# Refining a helical minibinder, round by round

The starting design is a 71-residue minibinder that lays three helices and a tail across a largely helical surface. Its target is a reverse transcriptase zinc-binding domain-containing protein from Triticeae.

Target sequence: RNMLKRRHFHVGDNIETCVLCIAHEEETIDHLIFNCPFSQTCWSKIGISYNSGISQIEATIRAKEIYSGRLFFEIFTITAWNIWKERNNFIFNQINPSYRAWLERTKVDLTWLRYRVSPDVSDYITSFVNSL

Starting binder: PRREEILRILRRFVRFLRRITEDGEELSEEEETDDIRLFLEVMKEGGSSSDDVYEEFQDVLDDFIRPERRR

All structures and binding changes described here are computed, not measured in the lab.

The binder's first helix lies against target F73, E74 and T77. The second runs from target K64 past F34 to W84. The third covers target W81 and W84, then leads into the tail beside target W112 and R116. Each round mutates the running best, initially this design.

## Round 1: Y54L

Binder Y54, in helix 3, rests against target W84 and N88. With Y54L included, the binder is predicted to track the running best closely. Leucine touches target W81 and W84, so its hydrocarbon may substitute adequately for the ring. Tyrosine stays.

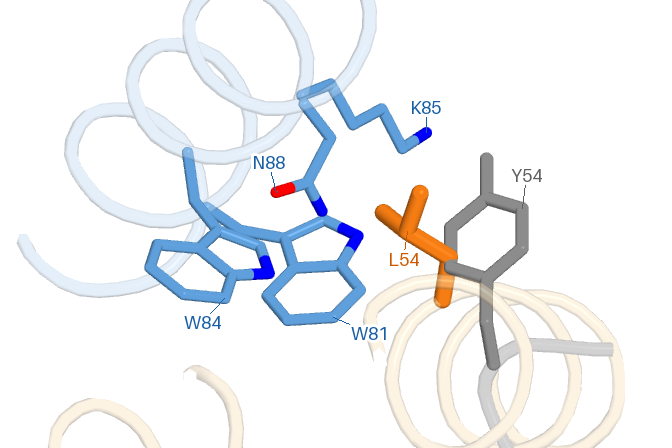
Y54L near target W81, W84 and N88, with the old binder overlaid on the new pose (old side chain gray, new orange, target blue). The close-ups each come from a single predicted structure, whose polar contacts are dashed; the description keeps to bonds found in a majority of the models.

## Round 2: E22D and E32D

Binder E22 and E32 form salt bridges with target R116 and K64, respectively, and E32 also touches target F73. It would seem that the pair lowers predicted affinity, so both are dropped. No reliable pose emerges, though the shorter aspartate may lack reach at one site.

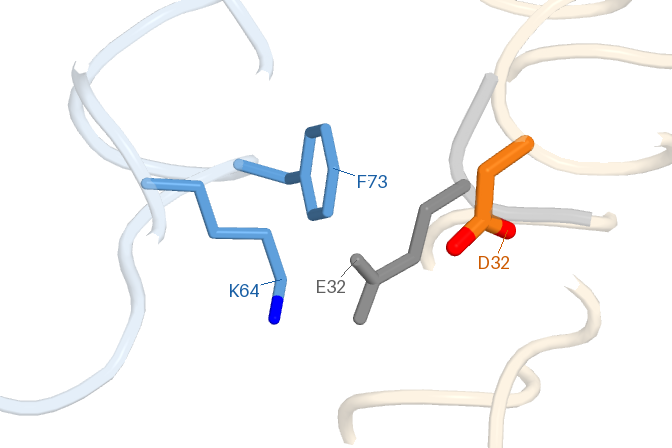
E32D beside target K64 and F73.

## Round 3: F13L and R18Y

Let's talk about helix 1, where binder F13 touches target T77 and binder R18 sits near the like-charged target R116. These mutations barely change predicted binding and are not kept. Leucine shifts to target F73 and tyrosine only grazes R116. Binder E22 loses its salt bridge, perhaps offsetting any relief from repulsion.

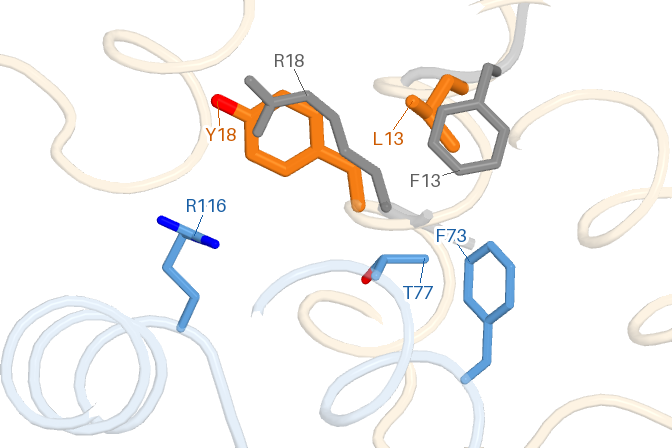
F13L and R18Y with target F73, T77 and R116.

## Round 4: E32W

Binder E32, in helix 2, pairs with target K64 and leans on F73. As long as E32W is included, the binder is predicted to far outbind the running best, and the mutation is carried forward. Tryptophan spreads over target T60, I61, K64 and F73. Covering this patch with a broad ring is probably worth more than the salt bridge, since even lysine offers a hydrocarbon stem to pack against.

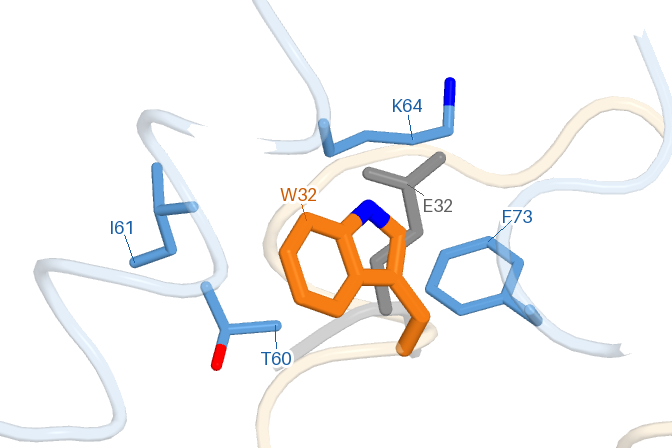
E32W among target T60, I61, K64 and F73.

## Round 5: F39H and M43L

In helix 2, binder F39 brushes target F76 and T77, while binder M43 meets target I33 and W84. The pair appears to leave predicted affinity much lower and is discarded. There is no dependable pose. A polar histidine may suit these greasy surroundings poorly, but neither mutation is tested alone.

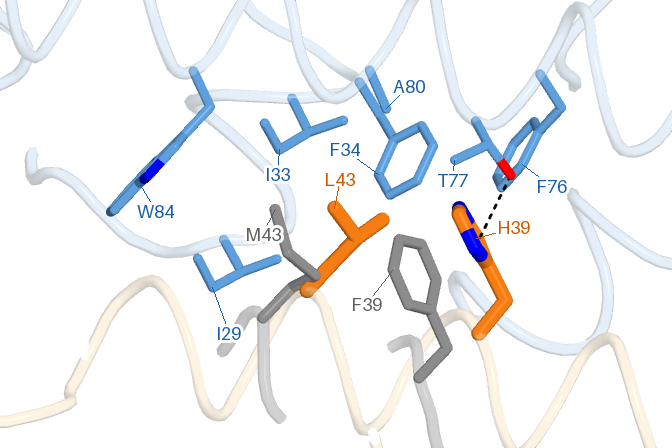
F39H and M43L near target I33, F76, T77 and W84.

## Round 6: W32Y and L40I

Consider binder W32, covering target T60, I61, K64 and F73, and binder L40, touching target F34, Q56 and I57. These mutations hurt predicted binding, so neither stays. Tyrosine loses target T60 and I61, and isoleucine loses F34. Either the smaller ring or the shifted branch could be responsible.

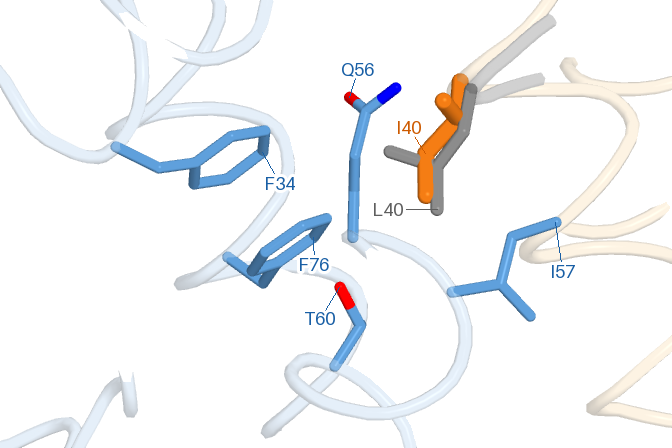
L40I beside target F34, Q56 and I57.

## Round 7: L17V and Y54L

Binder L17, in helix 1, contacts target F73 and T77, while binder Y54 now meets target W81 and W84. With both mutations, the binder is expected to fall far short of the running best, which stands. Its placement is uncertain. Since Y54L was tolerated earlier, suspicion falls on the shorter valine, or on the combination.

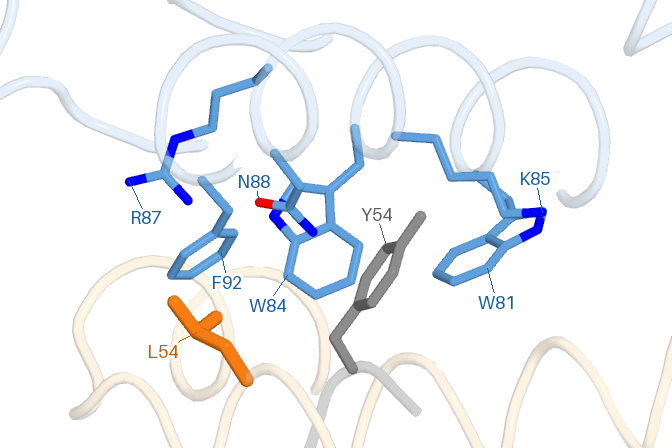
Y54L near target W81, W84 and N88.

## Round 8: L40K and R66L

Binder L40 sits against target F34, Q56 and I57. In the tail, binder R66 pairs with target D109 and lies on W112. It would seem that these changes sharply reduce predicted affinity, and both are rejected. No trustworthy pose results, but burying a charge and removing a salt bridge are both plausible costs.

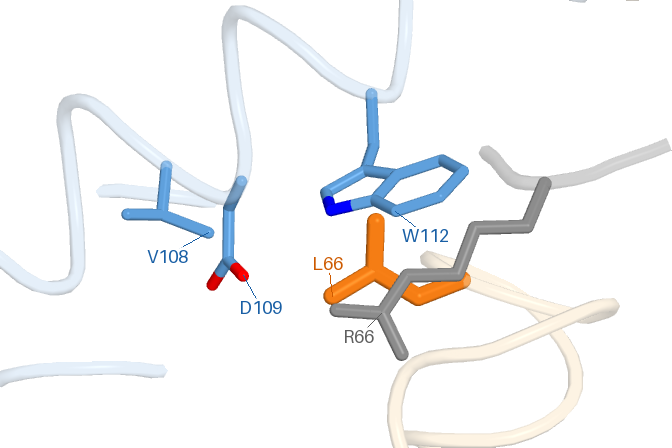
R66L with target V108, D109 and W112.

## Round 9: E22R and D63N

Let's turn to target R116, which forms a salt bridge with binder E22 and a backbone hydrogen bond with binder D63. The two mutations hurt modelled binding and are dropped. Arginine puts a like charge beside target R116, which asparagine scarcely reaches. Exchanging attraction for repulsion likely contributes.

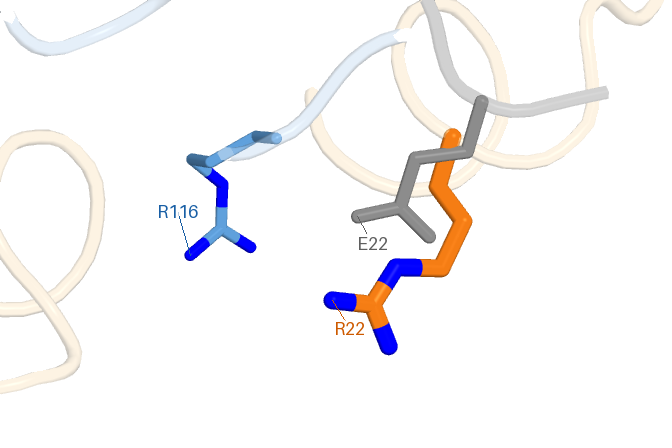
E22R next to target R116.

## Round 10: F13L and I65L

Binder F13 touches target T77, and binder I65, ending helix 3, meets target I78 and D109. With both leucines included, the binder is predicted to greatly underperform the running best, so neither is kept. The pose is unresolved. F13L appeared tolerable in round 3, hinting that shape at position 65 matters.

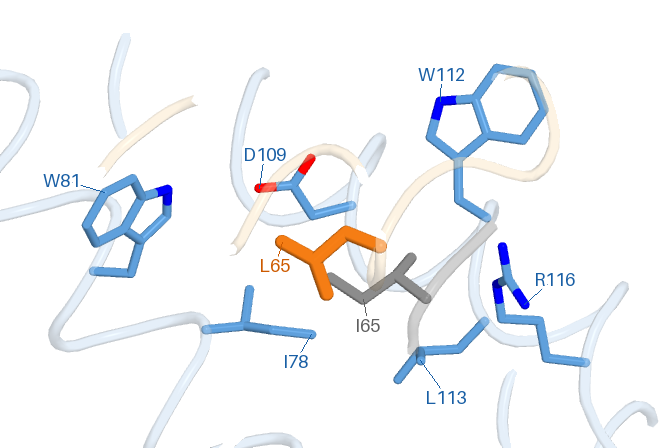
I65L among target I78, D109, W112 and L113.

## Round 11: L61V and R66N

Binder L61, in helix 3, contacts target T77 and W81, while binder R66 engages target D109 and W112. Computed affinity appears lower with this pair, which is set aside. Valine retains only target W81, and asparagine only W112. Reduced packing, the missing salt bridge or both may explain it.

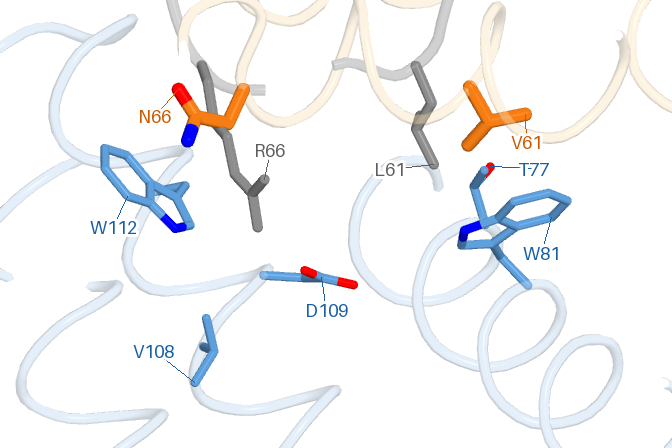
L61V and R66N with target T77, W81, D109 and W112.

## Round 12: F57M and I65V

Let's talk about helix 3, where binder F57 rests on target W81 and binder I65 on target I78 and D109. The mutations help predicted binding, and both join the running best. Methionine moves to target W84, while valine keeps D109 but loses I78. The flexible methionine may fit more easily, and valine, unlike leucine, preserves isoleucine's branch near the backbone. Their contributions cannot be separated.

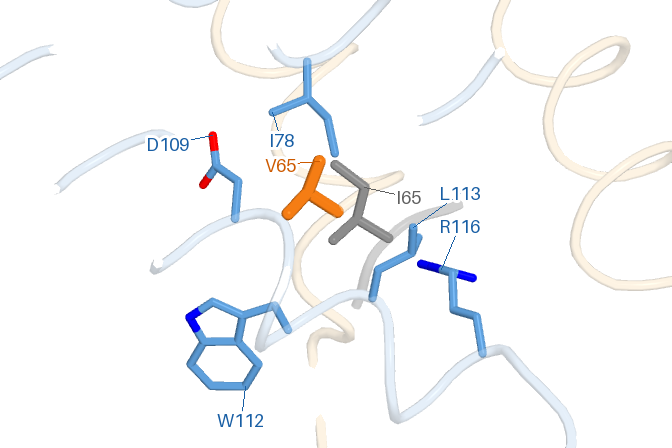
I65V near target I78, D109 and L113.

## Round 13: T21W and F64W

Binder T21 hydrogen-bonds to target E74, and binder F64 lies against target L113 and R116. As long as both tryptophans are present, the binder is expected to trail the running best badly, so they are discarded. Binder W21 touches target E74, L113 and V117, and binder W64 reaches target T77, I78 and L113. However, the hydrogen bond to E74 and binder E22's salt bridge disappear, suggesting that bulk disrupts useful polar contacts.

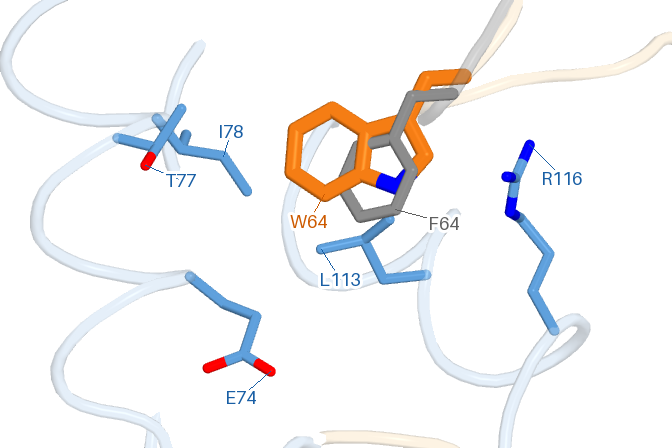
F64W among target T77, I78, L113 and R116.

## Round 14: E22D and E29I

Binder E22 pairs with target R116, while binder E29 touches target I61 near the like-charged E65. It would seem that these mutations leave predicted affinity about where it was, and the running best stands. Aspartate keeps the salt bridge and isoleucine still meets target I61, which may explain the tolerance. This points to E32D as the likelier problem in round 2.

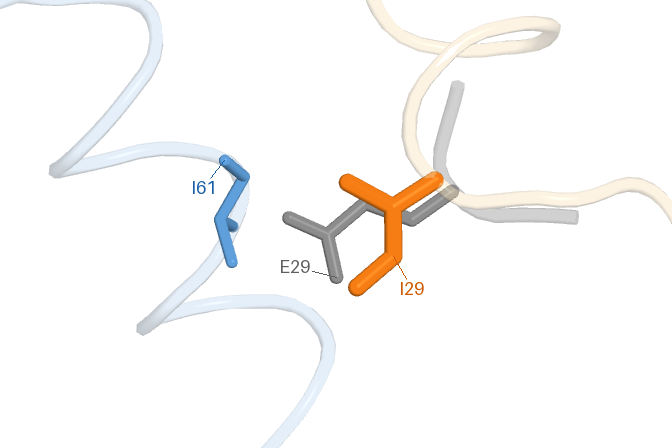
E29I beside target I61.

## Round 15: F39H and D62W

Consider binder F39, resting on target T77, and binder D62, salt-bridged to target K85. The mutations severely hurt predicted binding and are rejected. No reliable pose is available to explain why. Histidine at 39 has now featured in two large losses, although tryptophan also removes a charge partner for target K85.

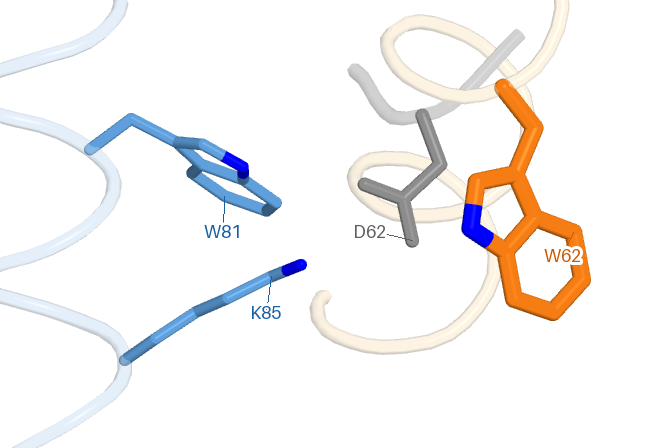
D62W near target W81 and K85, with the variant overlaid on the earlier design's pose.

## Round 16: M43L and V65I

Binder M43 contacts target I33, W81 and W84, and binder V65 touches target D109. With both changes included, the binder is predicted to outbind the running best and replaces it. Leucine loses target I33 but keeps both tryptophans and a backbone hydrogen bond to W84, while the restored isoleucine regains target I78. Either may improve the fit, and M43L now looks less likely to explain round 5.

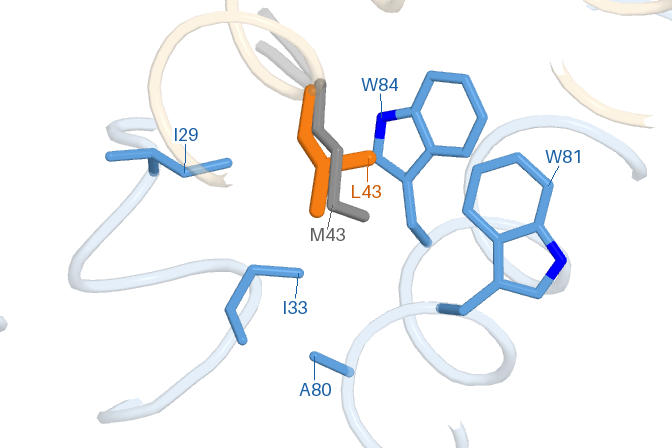
M43L with target I33, W81 and W84.

## Round 17: S48R and L61M

Binder S48, in helix 2, has no consistent target contact, while binder L61 rests on target W81. It would seem that the pair raises predicted affinity, and both are carried forward. Arginine finds no lasting partner either, and methionine stays on target W81. Binder Y54 gains target K85 as several other contacts lapse, so the contacts offer no clear explanation.

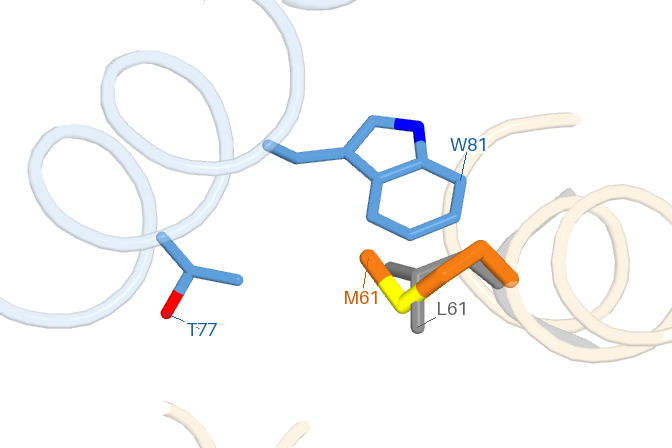
L61M beside target T77 and W81.

## Round 18: T21V and P67D

Let's look at binder T21, hydrogen-bonded to target E74, and binder P67, lying on target W112 and Y115. The mutations make little difference to predicted binding and are not adopted. Valine touches target E74 without the hydrogen bond, while aspartate gains a backbone hydrogen bond to target R116 as binder D63 and R66 lose theirs. Gains and losses may roughly cancel.

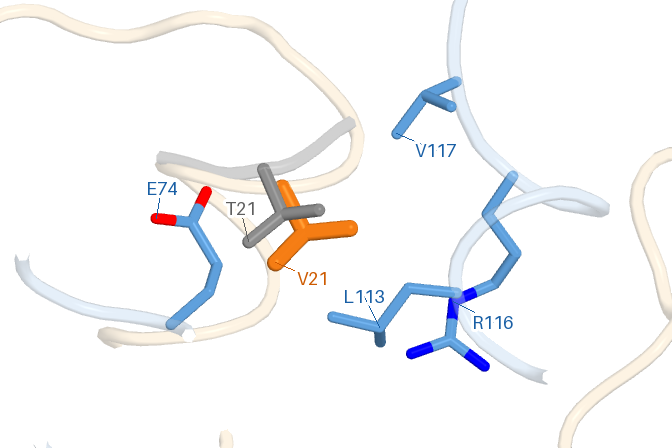
T21V near target E74, L113 and V117.

## The resulting design

The best design overall comes from round 17: PRREEILRILRRFVRFLRRITEDGEELSEEEWTDDIRLFLEVLKEGGRSSDDVYEEMQDVMDDFIRPERRR

It carries E32W, M43L, S48R, F57M and L61M, with position 65 back to isoleucine. Its interface is confidently modelled, and it is predicted to bind far better than the starting design.

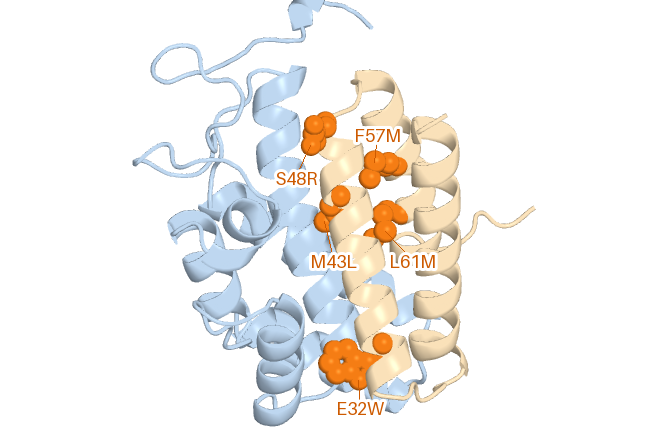
The whole complex, with the target pale blue, the binder pale orange and side chains changed from the start as orange spheres.

## What this target wants from a binder

The predictions most clearly favor tryptophan at binder position 32, spanning target T60, I61, K64 and F73. This is the only gain traced to a single mutation. Around target W81 and W84, they favor leucine at binder 43 and flexible methionines at 57 and 61, though each arrived with a second change.

The favored designs also retain hydrophobic binder residues L17 and F39 near target T77, L40 against target F34, and isoleucine or valine at 65. They keep an acid at binder 22 for target R116, and arginine at 66 beside target W112.

Paired mutations suggest, less certainly, what to avoid in the binder: smaller side chains at 17 or 32, histidine at 39, lysine or isoleucine at 40, leucine at 65, a positive charge at 22, and tryptophans at 21 and 64 together.